Antibody edits against a BACON domain-containing protein

The surface this antibody covers on its target, a BACON domain-containing protein from Bacteroidota, consists mostly of beta strands, where hydrophobic side chains lie among polar and charged ones. The binder is an Fv, the paired heavy-chain and light-chain variable domains. Every structure and binding outcome described here is computed, and none is measured.

Target sequence: MKTRKKKITSLFILTMISLAFTACSKDDGGSDNVPNASVHKMILKAETSGSTIHHILYGYDDEMTSVSGISETSWTSQEIVLPENASVANFTANAVGVNDASTLKLQIFIDGVLKKEEVGTGTILSVRTHHNLR

Starting design: VH: QITLKESGPTLVKPTQTLTLTCTFSGFSLDEWDYLDSWIRQPPGKALEWLALILFEDLTANNPSLKSRLTVTKDTSKNQVVLTMTNMDPVDTATYYCARPDAQTGFAYWGQGTLVTVSS VL: DIQMTQSPSSLSTSVGDRVTITCRASQGIREKLAWYQQKPGKAPKLLIYEASYLQSGVASRFSGSGSGTDFTFTISSLQPEDVATYFCQQDRNLPWTFGQGTKLEIK

The two are predicted to dock like this:
């Protein structure tokens, strides 16, 4: 099995450091121990009724990641940090069903809360969903 | 900037095989796998989805036409190809290639090519 | 297959009027519905995706609503350039299917 990732946000999200390290606690935001209500975390789950998932496409706005070369009956993303200005979360999975009753369920969790669930059925399963993030 | 263009014959006789090519241009290839599709529209009638190609050459065909349709992808030529066998006058239609983006609708369409099937 | 039925099949109204077009699915499709505009001789243009989200670059007078089986497409104030055929498409289940279209004209 092969997982292939094509990631392209060629943006360097740099933690720039200069020698003049002022303890600018405000701009550095809180540490991991300080809740930030404007920064959200996303977990994505895909689950079949025993079919095989071959492709996942996910992300937010124009920041998308493709996962291919997989053959699994279920899939869960790593935790995805959503920037404050993210507007739409997108989630697609493609799977092959074993019969017309085969299912593929996609779920979007934001901060541990289920926000969106979508279910497709059939022998070729292309299920797509999204969630407006505001 | 992203464009799709259909090419192939505009006149086909009954029983012949139609081959249409969709050429994708206007951006650098990210090899993100999208659901490239063929869709047709008979004159004055509704659009009909024909087939798609998934990542790694998995395809799905409209069940009403499944044995007549073959879809292939050649990423080195930036092309998707539809082959449709045993053409009949009822298959006269404008044929489109189309691609959704992450939001689920078909955001990108070719200009379409009218294929006339007549004896 | 999921059938998509639009109403009305044609509509003639005045510039500035509110236009409403409906689409009904033969079974539940949640919000998996798109709306397209098509002008004669042109490819369809995506206006609304997932029942209610406006595609980038589309005028804000266009909107959509609904879920399940009943969906509505609205033009809040008809403009001359909105003369076209409009149709819905479900993408819940393959084969993806389209409504038969609503031809919109100006009196």
């Amino acid at each position: 099995m092969k997982t292939r990732k094509k990631k392209i946000t060629s943006l360097f999200i740099l933690t720039m450091i200069s020698l003049a390290f002022t303890a600018c606690s405000k701009d550095d935001g809180g540490s991991d121990n300080v809740p930030n209500a404007s920064v959200h975390k996303m977990i994505l789950k895909a689950e079949t009724s025993g079919s095989t998932i071959h492709h996942i496409l996910y992300g937010y706005d124009d920041e998308m990641t493709s996962v291919s070369g997989i053959s699994e009956t279920s899939w869960t993303s790593q935790e995805i940090v959503l920037p404050e200005n993210a507007s739409v979360a997108n989630f697609t999975a493609n799977a092959v069903g074993v019969n017309d009753a085969s299912t593929l369920k996609l779920q979007i969790f934001i901060d541990g809360v289920l926000k969106k669930e979508e279910v497709g059925t059939g022998t070729i399963l292309s299920v797509r969903t999204h969630h407006n993030l505001r | 900037q992203i464009t799709l263009k259909e090419s192939g014959p505009t006149l086909v006789k009954p029983t012949q095989t139609l081959t249409l090519t969709c050429t994708f241009s206007g951006f650098s290839l990210d090899e993100w796998d999208y659901l490239d599709s063929w869709i047709r529209q008979p004159p004055g009638k509704a659009l009909e989805w024909l087939a798609l190609i998934l990542f790694e050459d998995l395809t799905a065909n409209n069940p009403s036409l499944k044995s007549r349709l073959t879809v292939t992808k050649d990423t080195s030529k930036n092309q998707v190809v539809l082959t449709m066998t045993n053409m009949d006058p009822v298959d006269t239609a404008t044929y489109y290639c189309a691609r959704p983006d992450a939001q689920t609708g078909f955001a990108y369409w070719g200009q379409g090519t009218l294929v006339t099937v007549s004896s | 297959d999921i059938q998509m039925t639009q109403s009305p099949s044609s509509l003639s109204t005045s510039v500035g009027d509110r236009v409403t077009i409906t689409c009904r699915a033969s079974q539940g499709i949640r919000e998996k519905l798109a709306w397209y505009q098509q002008k004669p001789g042109k490819a369809p243009k995506l206006l609304i995706y997932e029942a209610s989200y406006l595609q980038s670059g589309v005028a804000s007078r266009f909107s959509g609503s609904g879920s399940g089986t009943d969906f509505t497409f609205t033009i809040s104030s008809l403009q001359p350039e909105d003369v076209a055929t409009y149709f819905c498409q479900q993408d819940r289940n393959l084969p993806w299917t389209f409504g038969q279209g609503t031809k919109l004209e100006i009196k």

Residues are numbered sequentially along each chain, not by an antibody numbering scheme. Each mutant is made from the running best and compared with it, beginning with the starting design.

Mutant 1. Problem: What happens when light-chain Y53T replaces an aromatic ring in CDR-L2 with a small polar side chain? Solution: Predicted binding is about the same, and the starting design stays. The tyrosine rests against target His130 and Asn132, whereas threonine makes no lasting contact. That packing appears dispensable in this design.

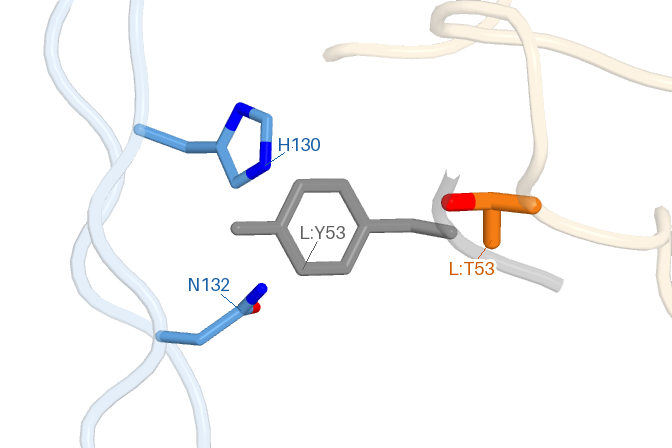
Light-chain Y53T beside target His130 and Asn132, with the old side chain gray, the new one orange and target residues blue. Only one of the repeated predictions is pictured each time, with dashes for its possible hydrogen bonds; the text follows the consensus of the predictions, so the two can differ.

Mutant 2. Problem: How does heavy-chain D33F, an acid exchanged for an aromatic ring in CDR-H1, fare? Solution: It is a predicted gain and is carried forward. The aspartate only grazes target Arg4, and the phenylalanine finds no steady partner in this model, so direct contacts do not explain the improvement.

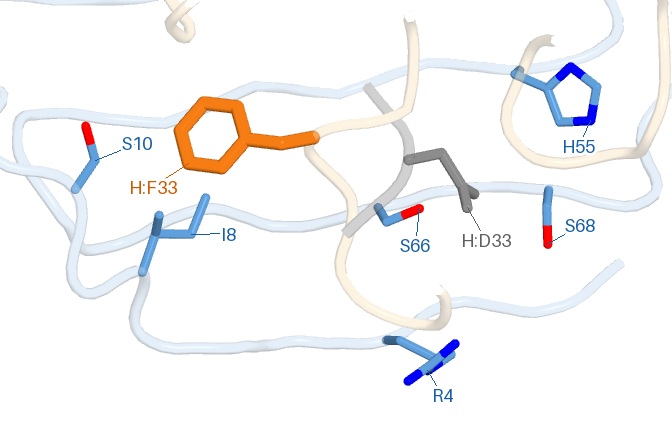
Heavy-chain D33F with target residues including Arg4, His55, Ser66 and Ser68.

Mutant 3. Problem: What follows from heavy-chain P100R in CDR-H3? Solution: A predicted gain makes this the running best. The proline lies against target Arg128, while the arginine hydrogen-bonds to target Ser126, despite bringing its positive charge near Arg128. The pose shifts. Heavy-chain Trp32 leaves target Lys6, Ile8 and Met64 for His55, and heavy-chain Gln103 gains packing with target Leu57 and a backbone hydrogen bond to His130. The new seating on the strands may outweigh the charge repulsion.

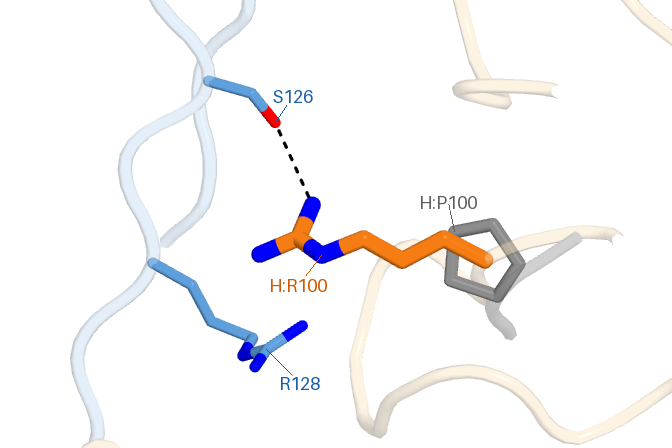
An overlay of heavy-chain P100R with target Ser126 and Arg128.

Mutant 4. Problem: What do heavy-chain L54V in CDR-H2 and light-chain Y53K do together? Solution: They bring a large predicted loss and are dropped. Beforehand, the leucine touches target Ile124, and the tyrosine sits against target Val88, His130 and Asn132, hydrogen-bonding to the last. Afterward, the antibody cannot be placed reliably. Either set of contacts could matter, and the pair does not tell us which.

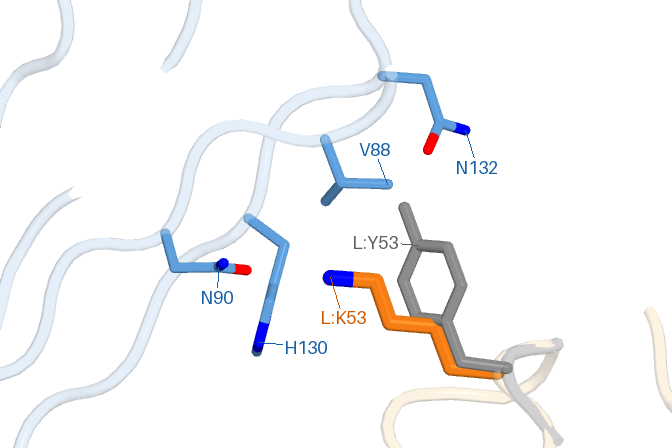
An overlay of light-chain Y53K with target Val88, Asn90, His130 and Asn132.

Mutant 5. Problem: Heavy-chain D30Q swaps a CDR-H1 acid for a longer, neutral amide; what should we expect? Solution: The result is a predicted loss, so the aspartate stays. It brushes target His55 and Ser68, while glutamine holds no contact. As the pose shifts, heavy-chain Gln103 loses target Leu57 and light-chain Tyr53 loses target Val88. New packing on target Ile124, from heavy-chain Ala60 and light-chain Leu94, apparently fails to compensate.

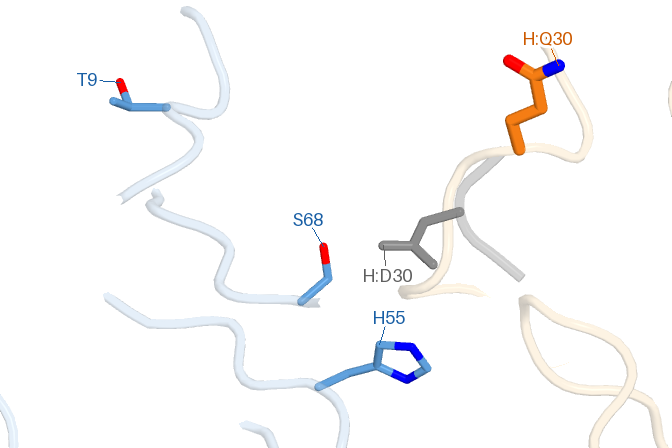
Heavy-chain D30Q with target Thr9, His55 and Ser68.

Mutant 6. Problem: Where do heavy-chain F27V in CDR-H1 and heavy-chain A60K in CDR-H2 take the design? Solution: The pair yields a predicted gain, and both edits are kept. Position 27 has no stable contact before or after. At position 60, alanine scarcely reaches target Ile124, but the long, positive lysine forms a salt bridge with target Asp100, in a loop. That bridge is a plausible reason, although neither edit is tested alone.

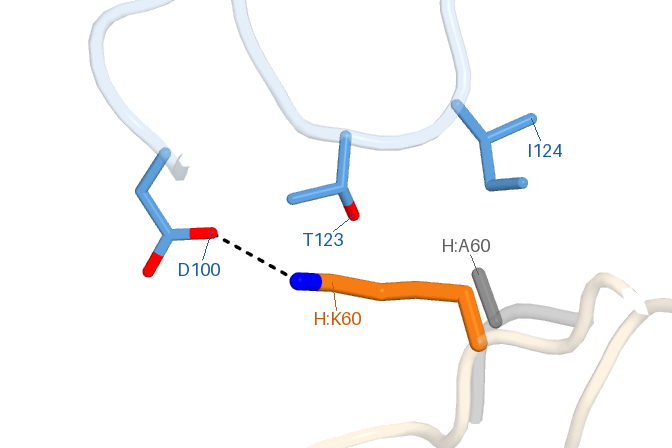
Heavy-chain A60K with target Asp100, Thr123 and Ile124.

Mutant 7. Problem: What is the effect of light-chain Y49A, in the framework next to CDR-L2? Solution: The predicted loss is large, and the tyrosine is retained. It makes only glancing contact with target His130, yet with alanine the model finds no dependable binding arrangement. So faint a contact hardly explains this. The ring may also support the neighboring binding loops.

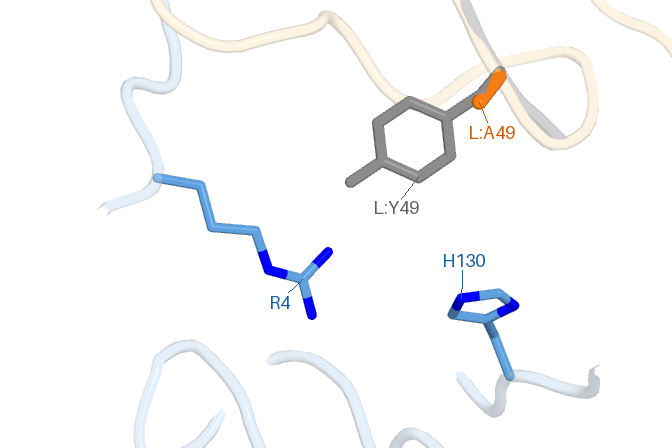
An overlay of light-chain Y49A with target Arg4 and His130.

Mutant 8. Problem: How does the design respond to light-chain E31F in CDR-L1 with light-chain Y53W? Solution: It suffers a large predicted loss, leaving the running best in place. The glutamate forms a salt bridge with target Lys116, though it also sits near the like-charged Glu118. The tyrosine touches target Val88 and hydrogen-bonds to Asn132. The mutant has no trustworthy pose to inspect, so a missing salt bridge and an oversized ring both remain possible causes.

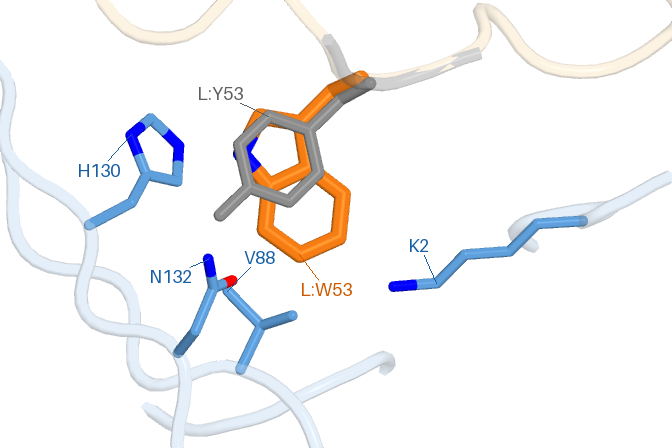
An overlay of light-chain Y53W with target Lys2, Val88, His130 and Asn132.

Mutant 9. Problem: What comes of combining heavy-chain W32E in CDR-H1 with heavy-chain L54A? Solution: This is a predicted gain, and both edits join the running best. Tryptophan lies against target His54 and Val96. Glutamate instead meets target His55 and hydrogen-bonds to Ser68, keeping the backbone hydrogen bond to Asn94. Alanine, like leucine, touches target Ile124. The pose shifts, bringing heavy-chain Phe33 onto target Ile56 and Ser66 and heavy-chain Phe55 onto target His55, while heavy-chain Arg100 loses its bond to target Ser126. The smaller side chains may together let these rings settle in.

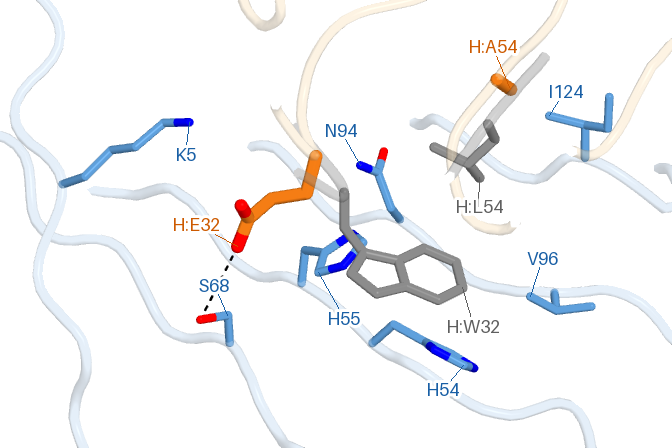
Heavy-chain W32E and L54A with target residues including His54, His55, Ser68, Asn94, Val96 and Ile124.

Mutant 10. Problem: What if heavy-chain F33T and light-chain Y53N replace two rings with small polar groups? Solution: A large predicted loss follows, and neither edit is kept. The phenylalanine covers target His55, Ile56, Leu57 and Ser66, and the tyrosine covers target Val88, His130 and Asn132. Without them, no convincing complex emerges. Shorter side chains probably cannot span these patches, but each edit's share is unknown.

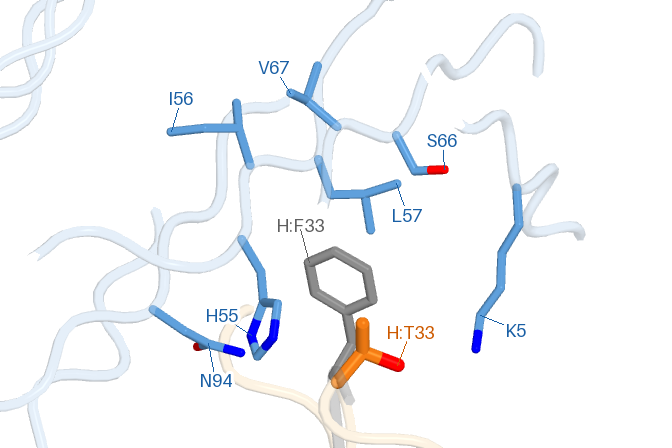
An overlay of heavy-chain F33T with target residues including His55, Ile56, Leu57 and Ser66.

Mutant 11. Problem: How does a charge reversal in CDR-L2, light-chain E50K, turn out? Solution: It produces a large predicted loss and is set aside. Glutamate rests on target His130, whereas lysine only skims target Glu118, with the antibody in a different pose. A positive charge may be poorly suited to the original site, which is on the same strand as target Arg128.

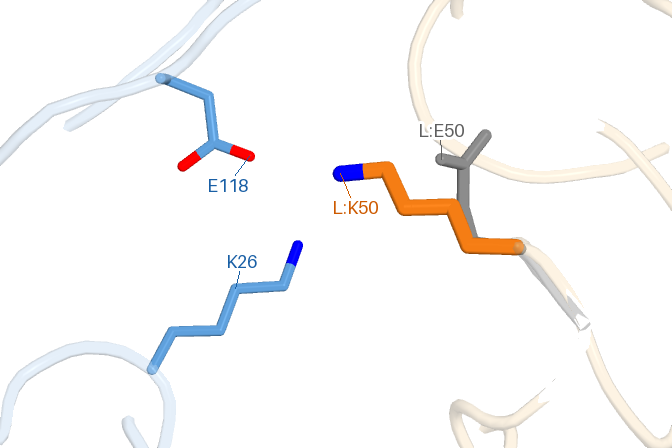
An overlay of light-chain E50K with target Lys26 and Glu118.

Mutant 12. Problem: What do we get from heavy-chain L35W in CDR-H1 and heavy-chain D101V in CDR-H3? Solution: We get a large predicted loss, and the running best stands. Leucine hardly meets target Ser126, while tryptophan presses against both Ser126 and Ile124. The aspartate makes a backbone hydrogen bond to target Arg128, but in the shifted pose valine touches target Phe12 instead. Heavy-chain Ala54 and Glu56 also lose their packing on target Ile124 and Val96, respectively. Added bulk, the lost bond or both could be responsible.

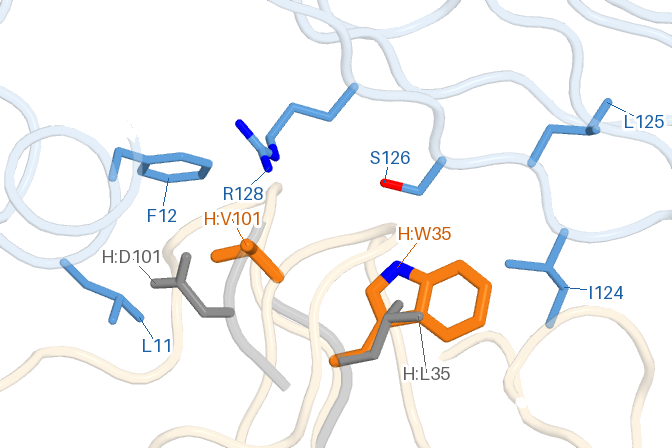
An overlay of heavy-chain L35W and D101V with target residues including Phe12, Ile124, Ser126 and Arg128.

Mutant 13. Problem: How do heavy-chain E32S and heavy-chain F55T, in CDR-H1 and CDR-H2, compare with the running best? Solution: They show a large predicted loss and are discarded. The antibody adopts another pose, in which serine hydrogen-bonds to target His54 and Gly69 and lacks the glutamate's contacts with His55 and Asn94. Threonine bonds to target Ser71, where phenylalanine spans His55, Asn94, Ala95, Val96 and Ile124. The new hydrogen bonds seem a poor exchange for broad packing, though the two edits are not separated here.

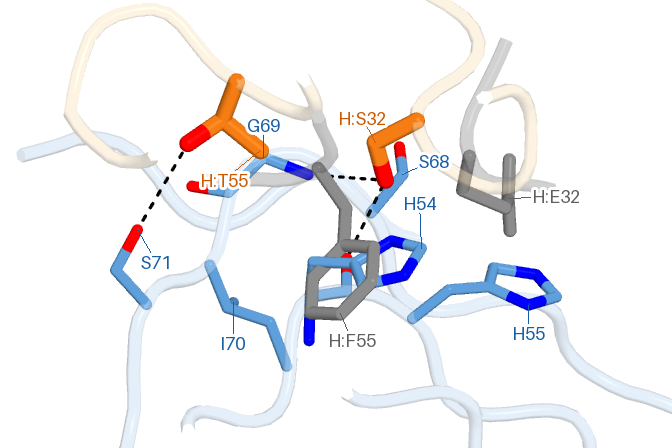
An overlay of heavy-chain E32S and F55T with target residues including His54, Ser68, Gly69 and Ser71.

Mutant 14. Problem: What does heavy-chain F55Q do by itself? Solution: It causes a large predicted loss, so phenylalanine remains. The ring's broad contact gives way to a faint touch between glutamine and target His54, and neighboring heavy-chain Glu56 stops packing against target His54 and Val96. This single edit suggests that the patch around target Val96 and Ile124 needs a large nonpolar partner, which also fits the threonine result.

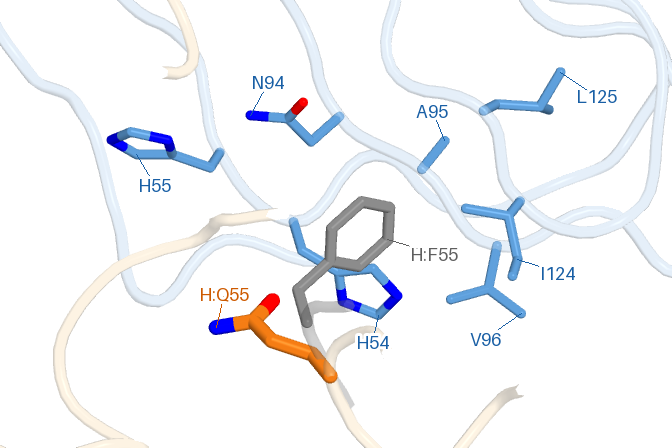
Heavy-chain F55Q with target residues including His54, His55, Asn94, Ala95, Val96 and Ile124.

Mutant 15. Problem: What results from heavy-chain L58F in CDR-H2 together with light-chain Y49S? Solution: The outcome is a large predicted loss, and neither is carried forward. Phenylalanine touches target Val96 and Ile124 just as leucine does, but serine gives up the tyrosine's contact with target His130, and the pose shifts. The earlier alanine mutant makes position 49 a reasonable suspect, without clearing the edit at 58.

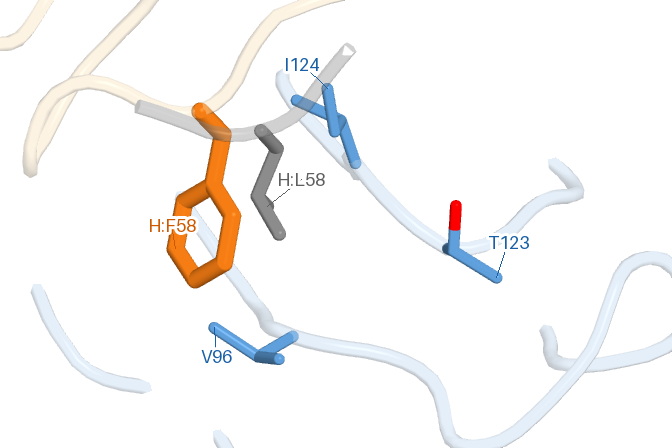
Heavy-chain L58F with target Val96, Thr123 and Ile124.

Mutant 16. Problem: What happens when heavy-chain E32F puts a ring in place of the acid? Solution: The prediction is essentially unchanged, and glutamate stays. Phenylalanine preserves the contact with target His55 and the backbone hydrogen bond to Asn94, and it leans on Ser68 instead of hydrogen-bonding to it. The position appears to accept quite different side chains when those contacts survive.

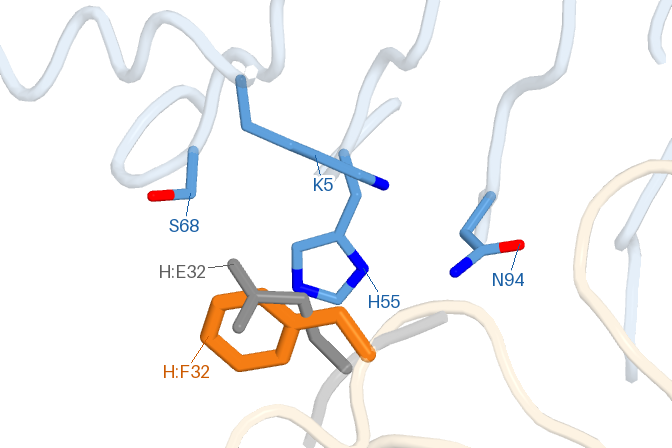
Heavy-chain E32F with target Lys5, His55, Ser68 and Asn94.

Mutant 17. Problem: How does heavy-chain L35F fare on its own? Solution: It registers a predicted loss, and leucine is kept. Leucine only grazes target Ser126, while phenylalanine lies against Ser126 and Ile124. Meanwhile, heavy-chain Ala54 loses target Ile124, as it does in the mutant with tryptophan at 35. A larger side chain here may win contact at a neighbor's expense.

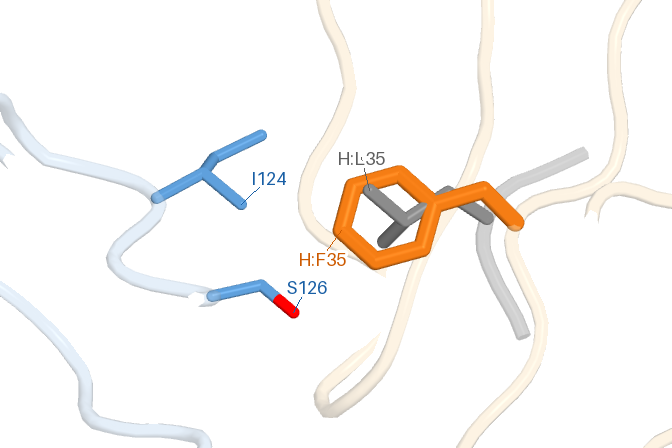
Heavy-chain L35F with target Ile124 and Ser126.

The best design overall is mutant 9, a large predicted gain over the start, with a confidently modelled interface. It carries heavy-chain F27V, W32E, D33F, L54A, A60K and P100R, and its light chain is unchanged.

Final design: VH: QITLKESGPTLVKPTQTLTLTCTFSGVSLDEEFYLDSWIRQPPGKALEWLALIAFEDLTKNNPSLKSRLTVTKDTSKNQVVLTMTNMDPVDTATYYCARRDAQTGFAYWGQGTLVTVSS VL: DIQMTQSPSSLSTSVGDRVTITCRASQGIREKLAWYQQKPGKAPKLLIYEASYLQSGVASRFSGSGSGTDFTFTISSLQPEDVATYFCQQDRNLPWTFGQGTKLEIK

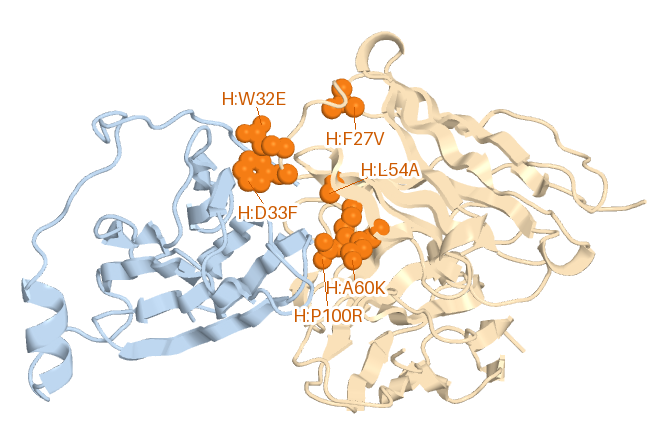
The whole final complex, with the target pale blue, the binder pale orange and side chains that differ from the start as orange spheres.

What, then, does this target want from a binder? The predictions favor aromatic and nonpolar packing across its strands. Heavy-chain Phe55 has the clearest support, covering the patch around target Val96 and Ile124 alongside heavy-chain Leu58 and Ala54. Heavy-chain Phe33 covers target His55 to Leu57, and light-chain Tyr49 and Glu50 meet target His130. Light-chain Tyr53 is less certain, since it is replaceable in the starting design and later changes only in pairs. Heavy-chain position 32 accepts glutamate or phenylalanine.

Around this packing, the favored model places backbone hydrogen bonds from CDR-H3 to target Thr92, Arg128 and His130, with arginine preferred to proline at heavy-chain position 100. It also pairs opposite charges: heavy-chain Lys60 with target Asp100, light-chain Glu31 with target Lys116, and light-chain Arg30 and Arg92 with target Glu118. None of these bridges is tested in isolation.

The predictions argue against small or polar replacements for heavy-chain Phe55, shrinking light-chain Tyr49, reversing the charge of light-chain Glu50, changing heavy-chain Asp30 to glutamine, and putting a bulky ring at heavy-chain position 35.